# Side-chain changes in a minibinder against a carboxymuconolactone decarboxylase-like protein

A tryptophan sits on one of the helices that form this binding site, among alanines, polar residues and charged side chains. The target is a carboxymuconolactone decarboxylase-like domain-containing protein from Actinomycetes, and its partner is a 79-residue minibinder. All structures and binding effects described here are computed, and none is measured.

Target sequence: MASGRFYLDKADPENWAATNTWSARIAGSARDAGLHPAVIELMSVRISQLNGCAYCLDVHGRKALQLGITAQQLSVLPSWREADELFSDLERAALTIGEAATELPDPELRRAELARARAALTDAQYSALQWVAIRMNVYNRISILSEHPVRPRE

Starting binder sequence: MIDYKNMTPKEAKSAALEAVKEQIEKRGITGVNAEDAEEMADDTLFFYFFLGSDEDGKLSDDEIKNMEKNLEYILELAQ

This is the structural model for those sequences.
């Protein structure tokens, strides 16, 4: 590795390719469930905040803005539970699932949080959002363990 | 066919996505299957060009080959 960093995606390109194939199927499931990519990116940013993946925050924060998530929403996102008027019911359900799947709180709290989110969703949406949350946790770990750099933009 | 090495990552992603859209039409993929294939391809290309790039921001020959295999899988799944 020329930079002294060890990139998992570079060191094992077949695992990277398999991960991306798996990811694409999940994106398809979310689309089929009627979930807009903006909601997916909002959840992805929140999960990346919880895991502390700076690289993922940089790339997914930009994608969220391009898809219409506002700078205000992103600024307030760490405290979204205190900002009901900034997030739709669907966005709040997605954020609930993203946090539960990432933090894995004790079973009683986890079941209560997921039940609340599920009440706002179809079964297909509920399933797809959990898969998206799991997927983002995987990519967060790959980038963190690889130390993928956050580079200044020109 | 696509000369990824003479493009920025943004240009390369855009070119690859357009090639996928052309294949969707050529293979007669329509409706929800076409929309799914395009979204899956866009997502795959995002991860290859913006998340897993090498140090100079360019894909190696092996990475391009794996990316094109992933795109072919997406098109086959959609048929």
């Amino acid at each position: 590795m020329a930079s002294g960093r060890f990139y998992l995606d570079k060191a094992d390109p077949e695992n990277w390719a398999a991960t991306n194939t798996w990811s694409a199927r999940i994106a398809g499931s979310a689309r089929d469930a009627g979930l807009h990519p903006a909601v997916i990116e909002l959840m992805s940013v929140r999960i990346s905040q919880l895991n502390g993946c700076a690289y993922c925050l940089d790339v997914h924060g930009r994608k969220a803005l391009q898809l219409g998530i506002t700078a205000q929403q992103l600024s307030v996102l760490p405290s979204w539970r205190e900002a009901d008027e900034l997030f739709s019911d669907l966005e709040r359900a997605a954020l609930t699932i993203g946090e539960a799947a990432t933090e894995l709180p004790d079973p009683e709290l986890r079941r209560a949080e997921l039940a609340r989110a599920r009440a706002a969703l179809t079964d297909a949406q509920y399933s797809a959002l959990q898969w998206v949350a799991i997927r983002m946790n995987v990519y967060n770990r790959i980038s963190i363990l690889s130390e993928h750099p956050v580079r200044p933009r020109e | 066919m696509i000369d990824y090495k003479n493009m920025t990552p943004k240009e390369a992603k855009s070119a690859a996505l357009e090639a996928v859209k052309e294949q969707i039409e050529k293979r007669g993929i329509t409706g929800v299957n076409a929309e799914d294939a395009e979204e899956m391809a866009d997502d795959t290309l995002f991860f290859y060009f913006f998340l897993g790039s090498d140090e100079d921001g360019k894909l190696s020959d092996d990475e391009i080959k794996n990316m094109e295999k992933n795109l072919e899988y997406i098109l086959e799944l959609a048929q």

Each mutant is built from and compared with the parent, meaning the best design up to that point.

## 1. Y48F

Tyr48, on binder helix 2, rests against target Trp16 and Asn20. With Y48F installed, the design is predicted to be an inferior binder, and the parent stays. The mutant cannot be placed reliably on the target, so a role for the missing hydroxyl is plausible but unconfirmed by contacts.

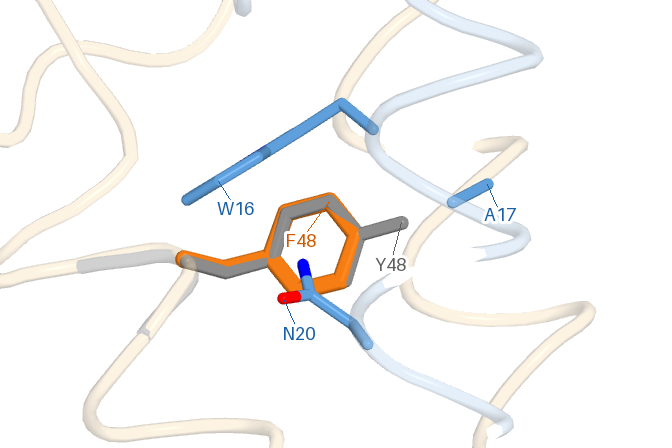
Y48F is laid onto the parent's pose, with the old side chain gray, the new one orange, and target Trp16, Ala17 and Asn20 blue. The close-ups each come from a single predicted structure, whose polar contacts are dashed; the text goes by what most predictions agree on, which may be fewer bonds.

## 2. D43S

Asp43 of binder helix 2 hydrogen-bonds to target Ser23, touches Ala27 and forms salt bridges with Lys63 and Arg135. The predicted outcome of D43S is a loss of binding, and the change is dropped. No dependable pose emerges, though serine's inability to form salt bridges is a possible cause.

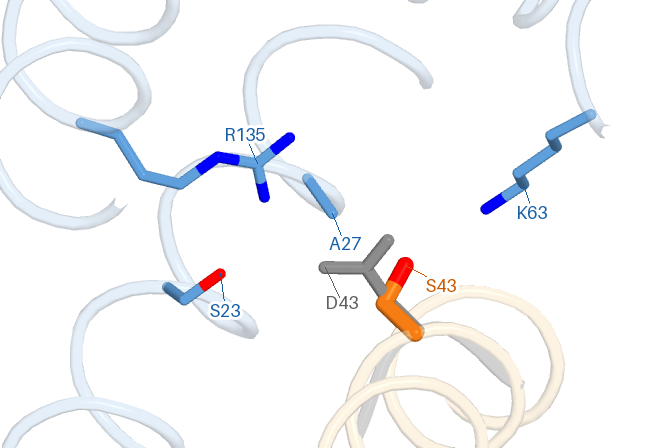
D43S is laid onto the parent's pose beside target Ser23, Ala27, Lys63 and Arg135.

## 3. D36W

Asp36 of binder helix 2 lies near the like charge of target Asp32. When D36W enters the binder, predicted affinity rises sharply, and this mutant becomes the parent.

Trp36 packs against target Ala27, Gly28 and Arg31, and the pose shifts. Binder Phe47 now reaches target Trp16, while binder Glu35 loses its salt bridge to target Arg31. The change probably both relieves repulsion and supplies a broad ring to cover helix surface left open by alanine and glycine.

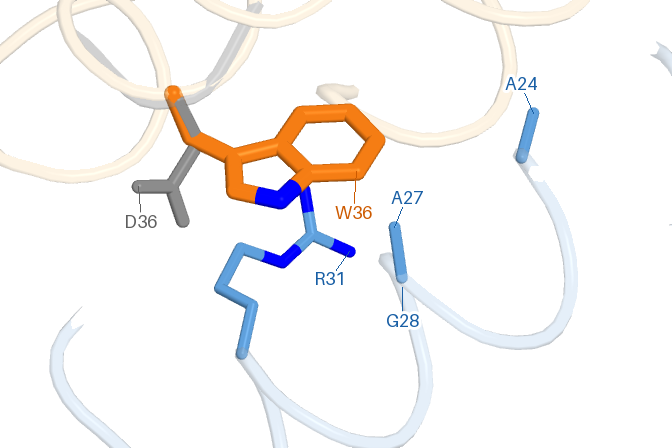
D36W is shown with the old binder laid onto the new pose, beside target Ala24, Ala27, Gly28 and Arg31.

## 4. Y48Q

In this parent, binder Tyr48 leans on target Trp16. Mutant Y48Q has greatly diminished predicted binding and is set aside. Gln48 only grazes target Trp16 and Asn20, and binder Met40 loses contact with target Ala24. A flexible amide seems a poor substitute for tyrosine's ring.

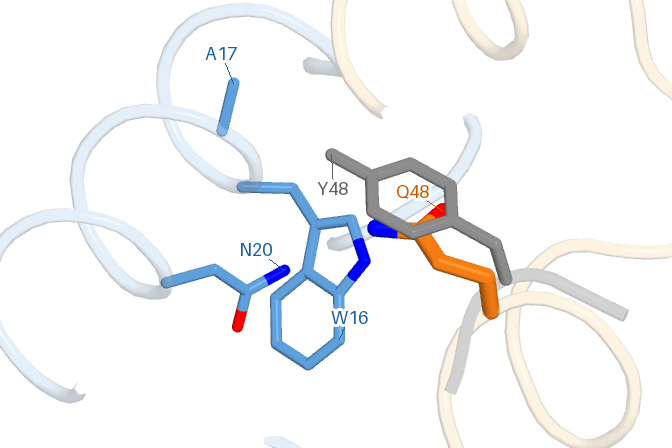
Y48Q is shown with target Trp16, Ala17 and Asn20.

## 5. F46D

Phe46 of binder helix 2 now only brushes target Tyr55, Val59 and Arg62. The model suggests that F46D leaves affinity higher than before, and the change is kept.

Asp46 has no stable partner, although binder Phe47 gains packing against target Tyr139. The contacts do not clearly explain the gain. An acid may suit the vicinity of target Arg62 and Lys63 better than a loosely seated ring does.

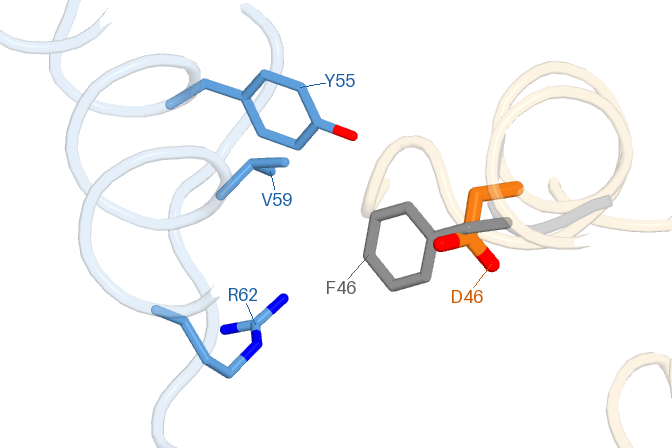
F46D is shown with target Tyr55, Val59 and Arg62.

## 6. W36E and D43E

Binder Trp36 covers target Ala27, Gly28 and Arg31, while binder Asp43 pairs with target Lys63. According to the model, W36E with D43E weakens the interface severely, so neither is kept.

Glu36 retains only target Arg31, and binder Glu43 trades the salt bridge for proximity to target Glu41. Lost packing and charge repulsion may both contribute, but their shares cannot be separated.

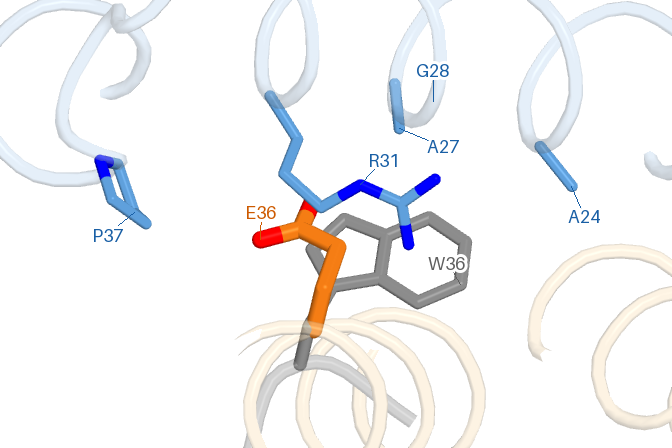
W36E is shown with target Ala24, Ala27, Gly28, Arg31 and Pro37.

## 7. N70Q

Asn70 of binder helix 3 hydrogen-bonds to target Thr21 and the backbone of Ala17. With N70Q installed, the design is expected to be a poorer binder, and the parent stands.

Gln70 keeps the bond to target Thr21 but moves its backbone bond to Asn20, and binder Tyr73 loses its packing against target Arg25. The extra methylene probably disturbs a fit suited to the shorter amide.

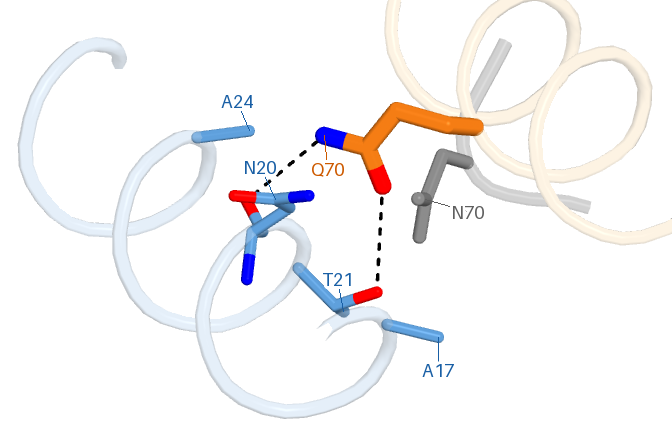
N70Q is shown with target Ala17, Asn20, Thr21 and Ala24.

## 8. Y73F

Tyr73 of binder helix 3 lies across target Thr21, Ala24 and Arg25. The computed outcome of Y73F is no real change in binding, and tyrosine stays. Phe73 touches the same residues, suggesting that the ring matters here and the hydroxyl is dispensable.

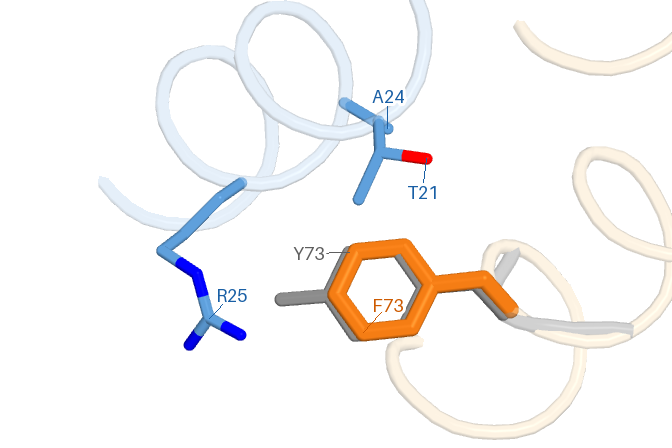
Y73F is shown with target Thr21, Ala24 and Arg25.

## 9. E39Y and D62E

Glu39 of binder helix 2 skims target Pro37 and Leu67, while Asp62 of binder helix 3 has no consistent contact. When E39Y and D62E go in together, predicted affinity rises, and both are carried forward.

Tyr39 packs against target Pro37, Glu41 and Leu67 and hydrogen-bonds to Glu41. Binder Glu62 reaches target Pro13, though near the like charge of Glu14. Binder Trp36 also exchanges target Gly28 for Ala30 and His36. Tyrosine appears well matched to its partly nonpolar, partly acidic patch, but either change could account for the gain.

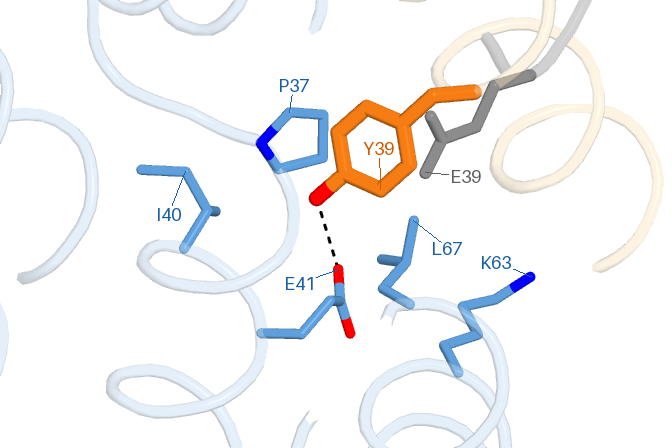
E39Y is shown with target Pro37, Ile40, Glu41, Lys63 and Leu67.

## 10. S53I

Ser53, in a binder loop, makes glancing contact with target Arg151. In mutant S53I, predicted binding is preserved, and the parent remains. Ile53 only skirts target Tyr7, Lys10 and Arg151, so its added bulk probably buries little surface.

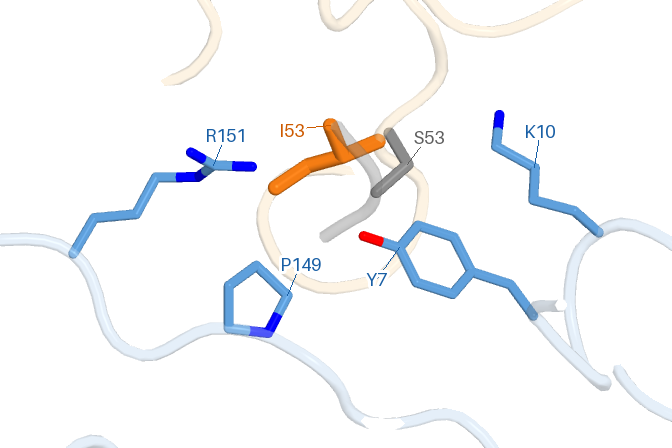
S53I is shown with target Tyr7, Lys10, Pro149 and Arg151.

## 11. Y48L and Y73Q

Binder Tyr48 contacts target Trp16, and binder Tyr73 spans target Thr21, Ala24 and Arg25. The model suggests that Y48L with Y73Q leaves affinity lower than before, and both are discarded.

Leu48 scarcely reaches target Trp16. Binder Gln73 holds only target Thr21, through packing and a bond to its backbone, and binder Leu77 loses target Arg25. Reduced aromatic packing is a likely cause, at either position or both.

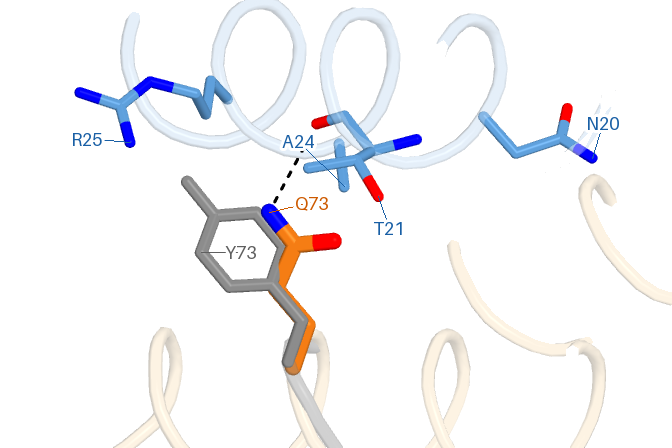
Y73Q is shown with target Asn20, Thr21, Ala24 and Arg25.

## 12. W36F and F47D

Binder Trp36 now touches target Ala27, Ala30, Arg31, His36 and Pro37. Phe47, on the same binder helix, packs against target Trp16 and Tyr139, and its backbone hydrogen-bonds to Trp16. In the model, W36F with F47D leaves the interface about as strong, and the parent is retained.

Phe36 covers target Ala27, Gly28 and Arg31, while binder Asp47 keeps both interactions with target Trp16 but loses Tyr139. Each change may be tolerated, or their effects may cancel.

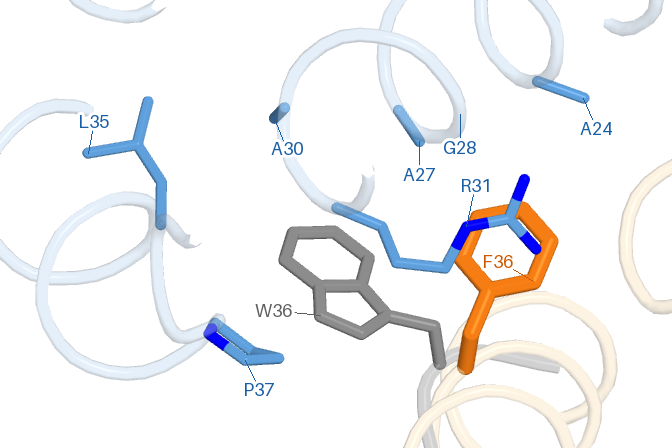
W36F is shown with target Ala24, Ala27, Gly28, Ala30, Arg31, Leu35 and Pro37.

## 13. L77W

Leu77 of binder helix 3 sits against target Ala24 and Arg25, with its backbone bonded to Arg31. With L77W installed, the binder is predicted to be inferior, so leucine stays.

Trp77 keeps that bond and adds one to the backbone of target Ala24, but its packing moves to Gly28 and Arg31. The new contacts apparently fail to repay the loss of leucine's fit.

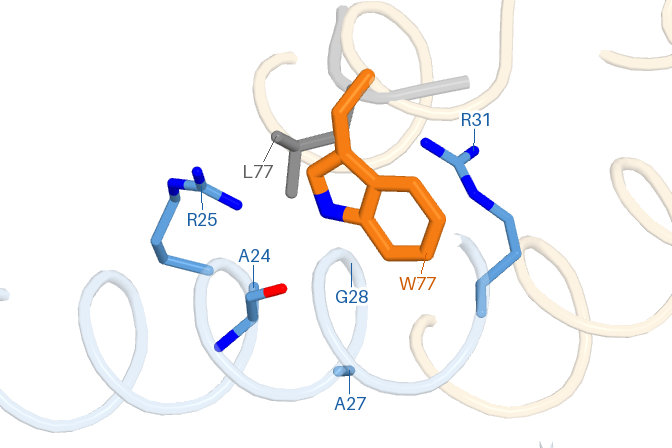
L77W is shown with target Ala24, Arg25, Ala27, Gly28 and Arg31.

## 14. F47N

Binder Phe47 touches target Trp16 and Tyr139 and bonds to Trp16 through its backbone. The predicted outcome of F47N is a gain in binding, and this mutant becomes the parent.

Asn47 preserves the interactions with target Trp16 and adds packing and a hydrogen bond to Asn20. In the binder loop, Asp56 engages target Tyr7 and Arg151, while binder Leu51 leaves target Trp16 and Tyr55. The amide pairing and the altered loop contacts may both help.

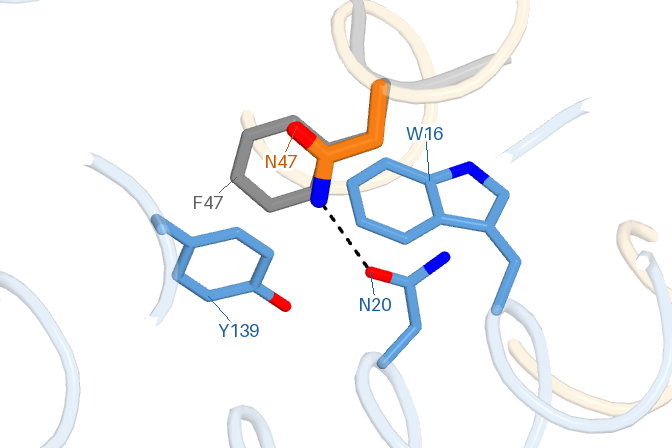
F47N is shown with target Trp16, Asn20 and Tyr139.

## 15. E62W and A78Y

Binder Glu62 rests on target Pro13 near Glu14, and Ala78, also on binder helix 3, just reaches target Arg31. When E62W and A78Y are introduced, predicted affinity falls, and neither is kept.

Trp62 covers target Pro13, Glu14 and Ala17. Binder Tyr78 packs against target Gly28 and Arg31 and bonds to the backbone of Ala27 and Gly28. However, binder Phe50 loses target Tyr55, and binder Asp56 loses target Tyr7. The added bulk may gain local contact at the loop's expense.

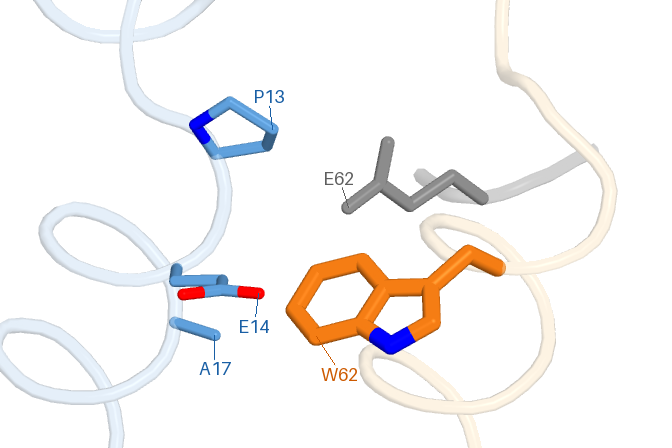
E62W is shown with target Pro13, Glu14 and Ala17.

## 16. Y39M and N70S

Binder Tyr39 contacts target Pro37, Glu41 and Leu67, while binder Asn70 bridges target Ala17 and Thr21. In the mutant carrying Y39M and N70S, predicted binding is greatly diminished, and the parent stands.

Met39 keeps target Pro37 and Leu67 but loses Glu41, and binder Ser70 makes only faint contact. Binder Trp36 also slips from target Ala30, His36 and Pro37. Lost hydrogen bonds on both binder helices are a plausible cause, though neither change is tested alone.

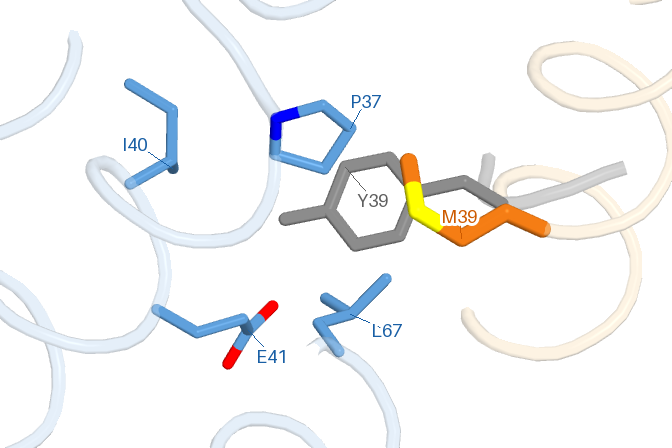
Y39M is shown with target Pro37, Ile40, Glu41 and Leu67.

## The best design and what the predictions favor

Mutant 14 is the best of the series, carrying D36W, E39Y, F46D, F47N and D62E. It is predicted to bind far better than the starting design, and its interface is modelled with confidence.

Final binder sequence: MIDYKNMTPKEAKSAALEAVKEQIEKRGITGVNAEWAEYMADDTLDNYFFLGSDEDGKLSDEEIKNMEKNLEYILELAQ

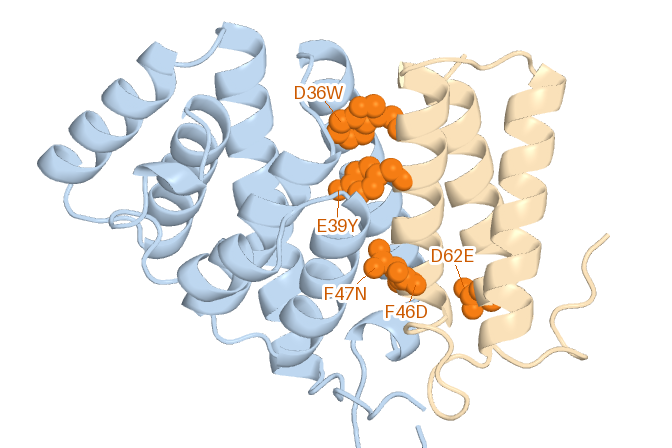
The final complex is shown with the target pale blue, the binder pale orange, and side chains that differ from the start as orange spheres.

On binder helix 2, the predictions favor a large aromatic at position 36, over target Ala27 and Arg31. They also favor Asn47 and Tyr48 beside target Trp16, with the asparagine bonded to target Asn20. At binder position 46 they prefer aspartate to phenylalanine, and in the final complex it pairs with target Lys63. Binder Tyr39, bonded to target Glu41, is supported only together with binder Glu62.

On binder helix 3, the favored side chains are a short amide at 70 for target Ala17 and Thr21, then an aromatic ring at 73 and leucine at 77 for target Ala24 and Arg25.

The predictions disfavor an acid at binder position 36, every tested replacement of binder Asp43, Tyr48 or Asn70, and bulky rings at 77 or jointly at 62 and 78, although some of this evidence comes from paired changes. Overall, they favor rings on the target's open helical surface and polar groups of suitable length, placed so that existing contacts are largely preserved.